# Substitutions in a minibinder against GroES

The target is the co-chaperonin GroES from Myxococcia.

Target sequence: MNIKPLYDNVLVKRAEPEEKTQGGLFLPSSAQEKQVWGEVKAIGKGKTLKNGEVRAPAVKVGDRVLLAKWGGNEVSWEGEDYLILKESELLAVIG

Starting minibinder: SRMLAALRRAIEAQPGIRAEIDEEGRIHVIDTERPEDRVTFNVAALRRLYRRFARRNGLDPNDQARMMRFILDIMLELAMAYFAEMAAKNQ

This is the structural model for those sequences.
Amino acid sequence: MNIKPLYDNVLVKRAEPEEKTQGGLFLPSSAQEKQVWGEVKAIGKGKTLKNGEVRAPAVKVGDRVLLAKWGGNEVSWEGEDYLILKESELLAVIG
Amino acid sequence: SRMLAALRRAIEAQPGIRAEIDEEGRIHVIDTERPEDRVTFNVAALRRLYRRFARRNGLDPNDQARMMRFILDIMLELAMAYFAEMAAKNQ
Repeated sequence: MNIKPLYDNVLVKRAEPEEKTQGGLFLPSSAQEKQVWGEVKAIGKGKTLKNGEVRAPAVKVGDRVLLAKWGGNEVSWEGEDYLILKESELLAVIG
Repeated sequence: SRMLAALRRAIEAQPGIRAEIDEEGRIHVIDTERPEDRVTFNVAALRRLYRRFARRNGLDPNDQARMMRFILDIMLELAMAYFAEMAAKNQ
């Protein structure tokens, strides 16, 4: 992966709609409003704190994450679509 | 916060799971039989999701009871489905 997110950003690949996660996990019916699964493909160094220290992201490459469909900035790279978003925009992390 | 504590209580009402709140205000929903199996929820992000949902549907974005139910339903349904998946893999 040649994309390196800056700061506390993460790069996520959306799962295909309706193609399901392995094992058949679906979004809850009460949360049908525009949530999608994704996989973390790259992580930034983390958030820079006031004292100059960097707090590493709470996710790692390969994590399955839940995100709002409307969140993040779309990036196309070598024919594939990704999202760049802040770690704080992730709804949930499996694992 | 009062919402984090209330969510933790509601989650821990379910047998076989417990919840931990971290210093960033995330809730880790944990399978007590397999503590490595967990789902971590960003409650602040889920609150923002509810507010967007509420505004689009003509609901009060500040209705704390409705927000709590919205978030709790997501947390329990996702965590329970994941734990069931992991339990099936270990048979």

All structures here are computer models, so every effect on binding is a prediction, not a measurement.

## Candidate 1

How do p.Ala45Leu in the binder's helix 2 and p.Ala81Phe in helix 3 affect the starting design?

Prediction: A loss. Leu45 keeps alanine's contact with target Leu91 and adds Glu89, while Phe81 meets target Gly24. However, binder Asn42 and Arg48 lose hydrogen bonds to the backbone of target Leu90 and Ser88, respectively, suggesting that added bulk disturbs the fit.

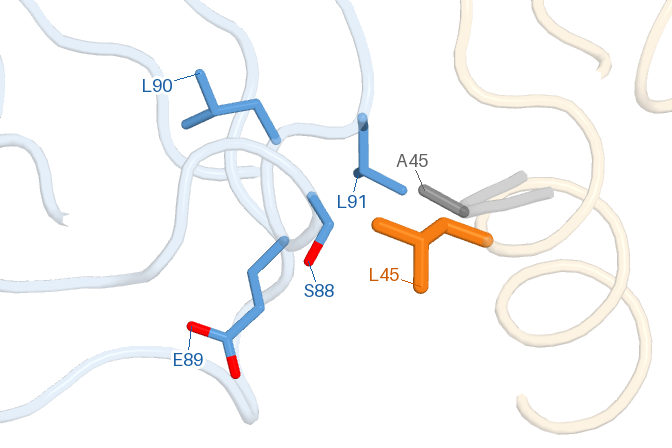
p.Ala45Leu beside target Ser88 to Leu91, with the old side chain gray, the new one orange and target residues blue. Only one of the repeated predictions is pictured each time, with dashes for its possible hydrogen bonds; only those that persist from model to model count as bonds in the text.

## Candidate 2

What follows from p.Leu46Trp in helix 2 with p.Asp73Leu in helix 3?

Prediction: The pair ranks worse. Trp46 retains target Leu91, hydrogen-bonds to its backbone and reaches Leu66, while position 73 loses its faint contact with target Pro28. The contacts do not explain the loss.

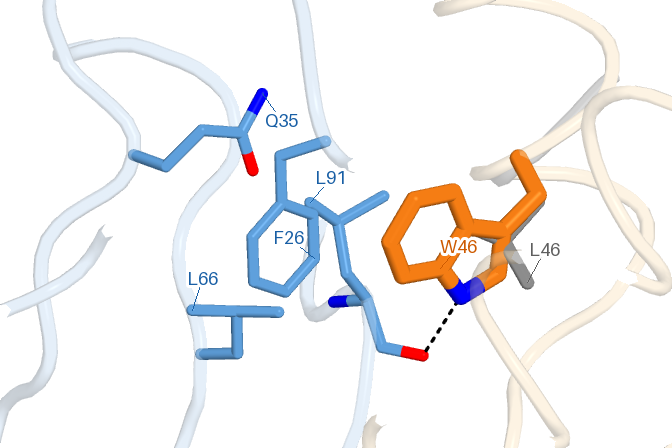
p.Leu46Trp near target Leu66 and Leu91, with the old binder overlaid on the new pose.

## Candidate 3

What happens with p.Asp73Phe and p.Glu77Asp, both in helix 3?

Prediction: Binding is expected to weaken. Phe73 takes over from Glu77 against target Pro28, and the shorter Asp77 only grazes target Leu25. Binder Phe70 gains target Leu27, but this rearrangement apparently does not compensate.

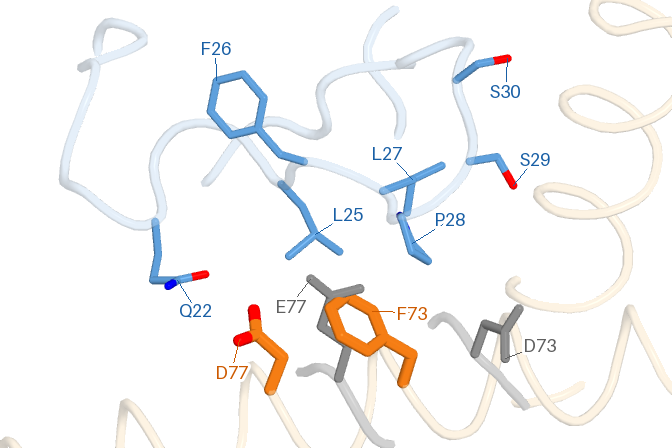
p.Asp73Phe and p.Glu77Asp beside target Leu25 to Ser30.

## Candidate 4

How does p.Arg38Leu in strand 3 fare alongside p.Asp73Tyr?

Prediction: It ranks worse. Leu38 preserves the backbone hydrogen bond to target Gly95, and Tyr73 rests more fully on target Pro28. Removing a positive charge near the target's C-terminus might matter, but the contacts reveal no cause.

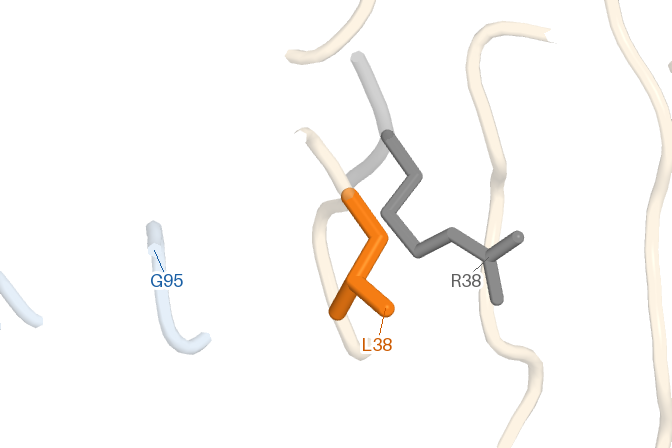
p.Arg38Leu next to target Gly95.

## Candidate 5

What is the effect of p.Leu46Asn with p.Leu78Ala in helix 3?

Prediction: A large loss, with no reliable model of the complex. Leu46 originally lies against target Leu91, and Leu78 against target Leu25 and Trp37. Making one polar and shortening the other probably removes hydrophobic support.

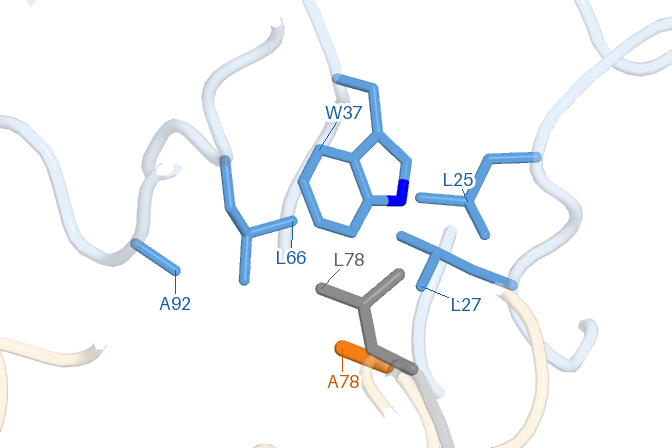
p.Leu78Ala with target Leu25, Trp37 and Leu66.

## Candidate 6

Where do p.Phe41Ala in strand 3 and p.Glu77Asn leave the design?

Prediction: They are expected to weaken binding. Phe41 sits against target Ala92, whereas alanine only brushes Leu91 and Ala92. Asn77 keeps target Pro28, and binder Arg52 gains a salt bridge with target Glu33. Losing the aromatic ring is a plausible, though unisolated, cause.

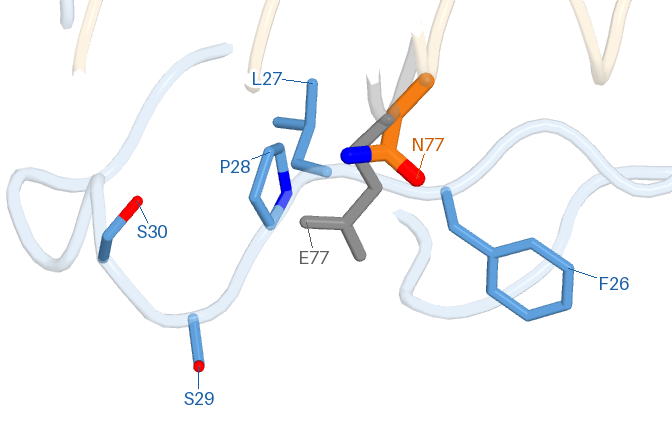
p.Glu77Asn beside target Phe26 to Ser30.

## Candidate 7

What do p.Glu24Asp in a loop and p.Arg52Gln in helix 2 do?

Prediction: The ranking is essentially unchanged. The shorter Asp24 loses the salt bridge to target Arg55, and Gln52 gives up target Trp70. Both interactions appear dispensable.

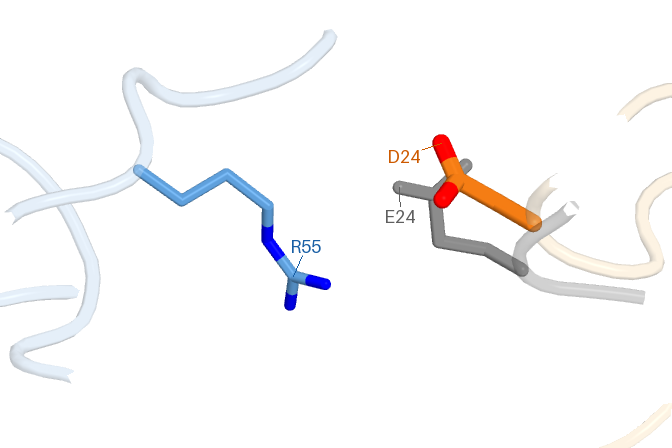
p.Glu24Asp opposite target Arg55.

## Candidate 8

How does the binder respond to p.Arg38Gln with p.Leu46Asp?

Prediction: It ranks far worse, and its placement becomes uncertain. Originally, Arg38 bonds through its backbone to target Gly95, and Leu46 touches target Leu91. Burying a charge against that leucine is probably costly, consistent with the result for Asn46.

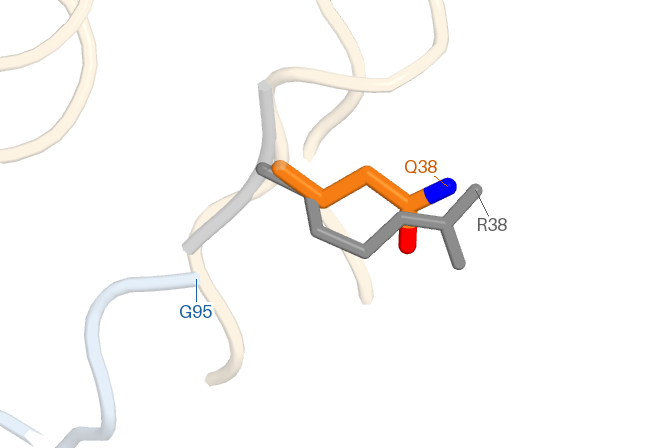
p.Arg38Gln near target Gly95, with the variant overlaid on the earlier pose.

## Candidate 9

What comes of combining p.Arg52Asn and p.Ala81Ile?

Prediction: No clear change. Position 52 again leaves target Trp70, and position 81 loses its marginal contact with target Leu25. Neither contact seems to contribute much.

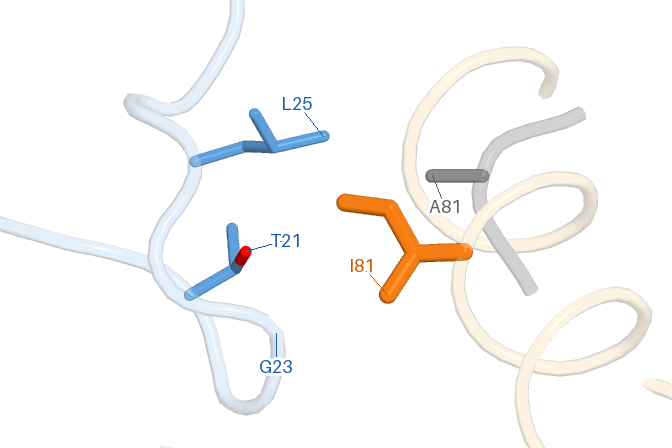
p.Ala81Ile near target Thr21, Gly23 and Leu25.

## Candidate 10

How does p.Thr40Tyr in strand 3 perform with p.Glu77Asn?

Prediction: The result is a loss. Tyr40 keeps the backbone bond to target Val93 and adds packing against Val93 and Ala58. However, Asn77 leaves target Pro28, and binder Arg38 loses its bond to target Gly95. The ring may disturb the strand pairing, although Asn77 also appears in another lower-ranked candidate.

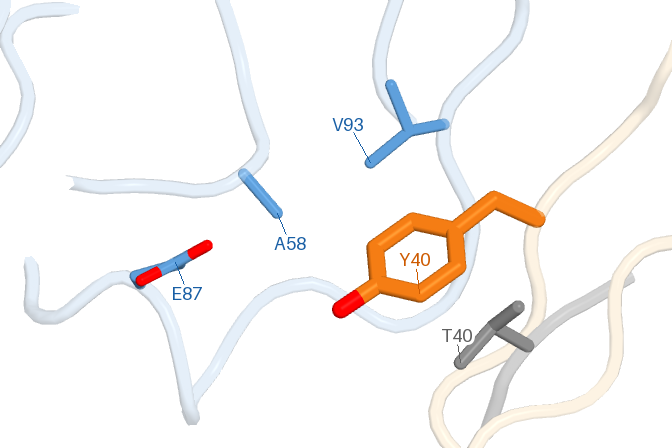
p.Thr40Tyr among target Ala58, Glu87 and Val93.

## Candidate 11

What results from p.Val39Tyr in strand 3 plus p.Arg52Ile?

Prediction: Binding is expected to weaken greatly, and no dependable pose emerges. Val39 originally fits against target Ile94, and Arg52 against target Trp70. Since position 52 tolerates other replacements, crowding by tyrosine is the likelier cause.

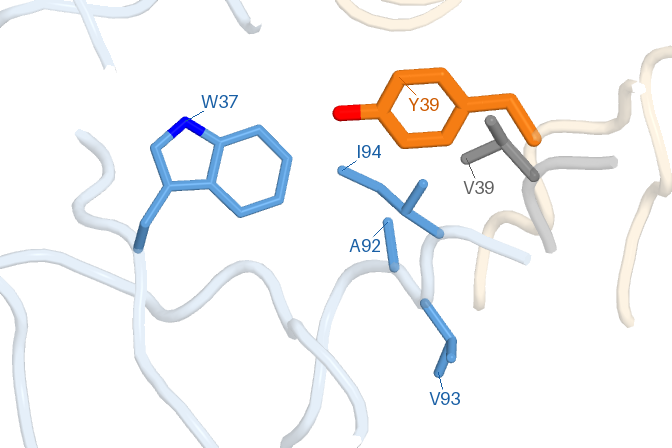
p.Val39Tyr with target Trp37 and Ala92 to Ile94.

## Candidate 12

And if p.Val39Tyr is paired with p.Phe53Leu in helix 2?

Prediction: Another large loss, again without a trustworthy pose. Phe53 originally lies against target Glu33, but the shared substitution points toward Tyr39, which may not fit where valine meets target Ile94.

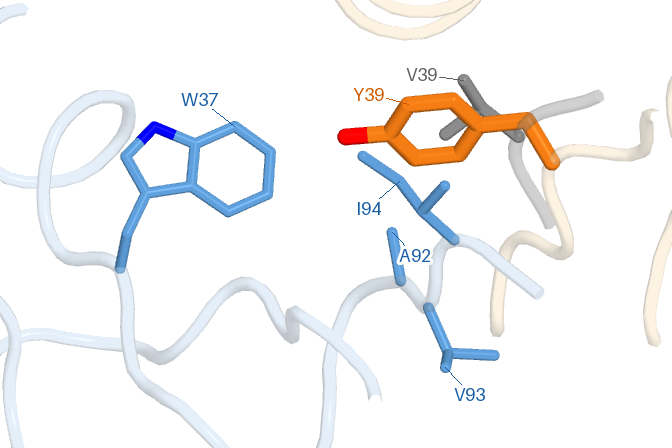
p.Val39Tyr near target Trp37, Val93 and Ile94.

## Candidate 13

What do p.Phe70Leu and p.Ala81Ser in helix 3 bring?

Prediction: The candidate ranks about the same. Faint contacts with target Ser30 and Leu25, respectively, disappear, suggesting that both positions are peripheral.

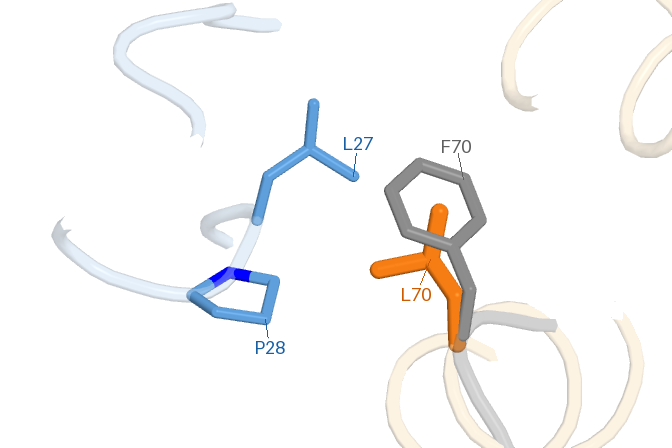
p.Phe70Leu near target Leu27 and Pro28, with the old binder overlaid on the new pose.

## Candidate 14

How do p.Leu49Met in helix 2 and p.Ala81Gly compare with the best design so far?

Prediction: They rank worse. Met49 keeps target Leu91 but trades Trp70 for Glu33, and Gly81 loses its light touch on target Leu25. Flexible glycine may also destabilize the helix, though the effects cannot be separated.

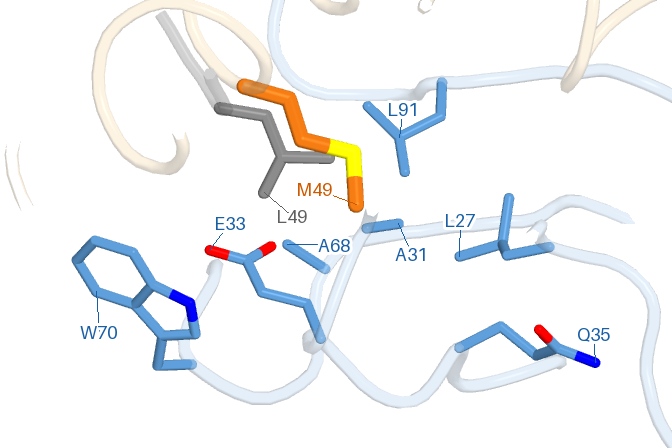
p.Leu49Met among target Glu33, Trp70 and Leu91.

## Candidate 15

What changes with p.Asn42Asp in strand 3 and p.Glu77Asp?

Prediction: Binding is expected to weaken. Asp42 keeps its backbone bond to target Leu91 but loses the hydrogen bonds to the backbone of Ser88 and Leu90, plausibly because a carboxylate cannot donate them as an amide can. Asp77 still touches target Pro28, yet may share responsibility.

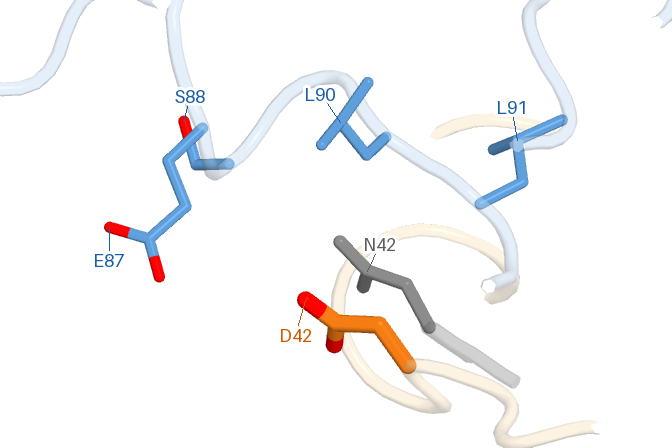
p.Asn42Asp beside target Ser88, Leu90 and Leu91.

## Candidate 16

What happens when p.Glu24Asp accompanies p.Leu49Phe?

Prediction: The effect is roughly neutral. Phe49 keeps target Trp70 and Leu91 and adds Lys34, Gln35 and Ala68. Meanwhile, Asp24 leaves target Arg55, and binder Asn42 loses its bond to target Leu90. Broader packing brings no net gain here.

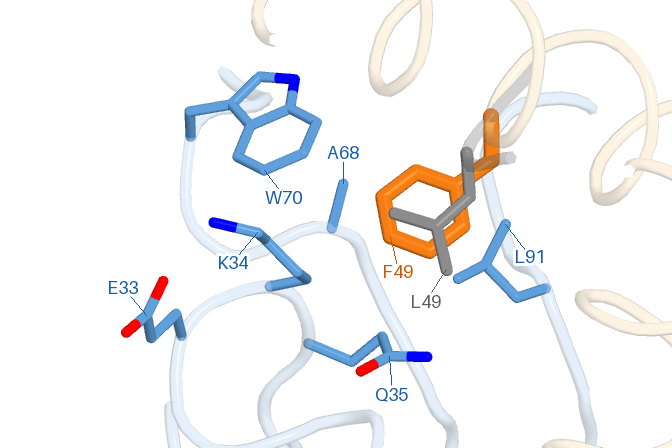
p.Leu49Phe with target Lys34, Gln35, Ala68, Trp70 and Leu91.

## Candidate 17

How does the design fare with p.Leu49Glu and p.Leu78Gln?

Prediction: A gain, making this the best design so far. Gln78 replaces leucine's packing against target Leu25 and Trp37 with a hydrogen bond to Trp37 and contact with Leu66. Glu49 leaves target Trp70 and only skims Ala68 and Leu91. Binder Ile74 gains target Gln35, while binder Arg38 loses its bond to target Gly95. The new hydrogen bond may help, but neither substitution is tested alone. Both carry forward.

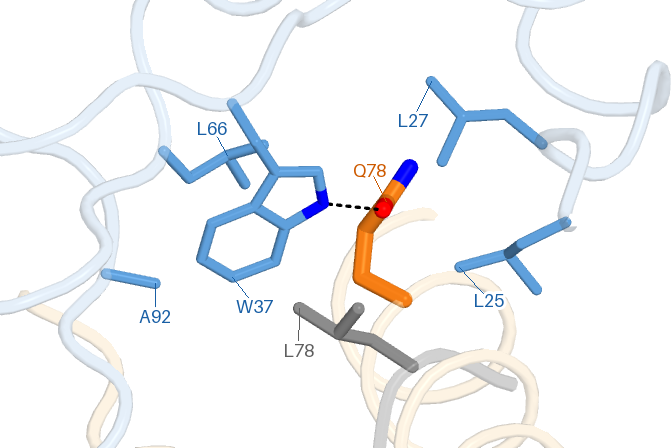
p.Leu78Gln near target Leu25, Trp37 and Leu66.

## Candidate 18

Starting from candidate 17, what do p.Gln78His and p.Tyr82His in helix 3 do?

Prediction: They are expected to strengthen binding and are kept. His78 hydrogen-bonds to target Gln35 instead of Trp37, while lying against Trp37 and Leu66. His82 keeps target Ile94 but gives up Arg64. Binder Arg38 regains its backbone bond to target Gly95 and nestles against it, and binder Thr40 also bonds to that glycine's backbone. A polar ring may suit position 78 by combining packing with hydrogen bonding, although His82 could contribute too.

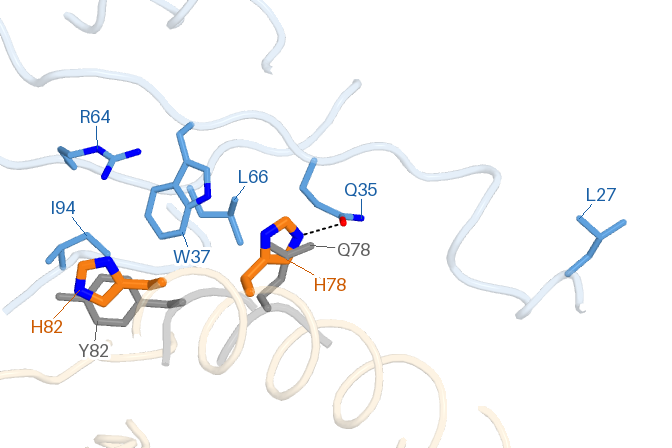
p.Gln78His and p.Tyr82His with target Gln35, Trp37, Arg64, Leu66 and Ile94.

## What the predictions favor

Candidate 18 is the best overall, carrying p.Leu49Glu, p.Leu78His and p.Tyr82His. It ranks far better than the start, with a confidently modeled interface.

Final sequence: SRMLAALRRAIEAQPGIRAEIDEEGRIHVIDTERPEDRVTFNVAALRREYRRFARRNGLDPNDQARMMRFILDIMLEHAMAHFAEMAAKNQ

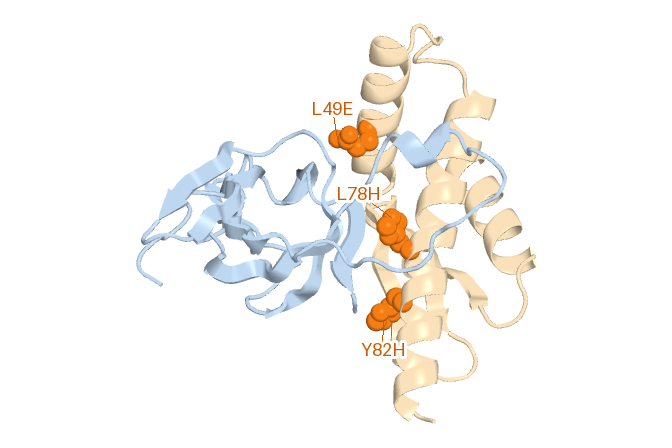
The final complex, with the target pale blue, the binder pale orange and side chains that differ from the start as orange spheres.

The predictions favor a binder strand, residues 38 to 42, paired through its backbone with target Leu91, Val93 and Gly95. Along it, they favor compact Val39 against target Ile94, aromatic Phe41 against target Ala92, and the Asn42 amide at the backbone of target Ser88 and Leu90. In helix 2, small Ala45 and hydrophobic Leu46 cover target Leu91, while Arg48 bonds to target Ser88 and Arg56 forms a salt bridge with target Glu33.

In helix 3, the models prefer a hydrogen-bonding side chain at 78 that can also pack near target Trp37 and Leu66, in the best case histidine together with His82. These preferences are inferred from paired substitutions.

Binder positions 24, 52 and 70 look more forgiving, and 49 accepts glutamate or phenylalanine. The predictions argue most strongly against tyrosine at 39 and asparagine or aspartate at 46. Every candidate that enlarges Asp73 or shortens Glu77 also ranks worse, and extra bulk for the sake of extra contact brings no predicted gain.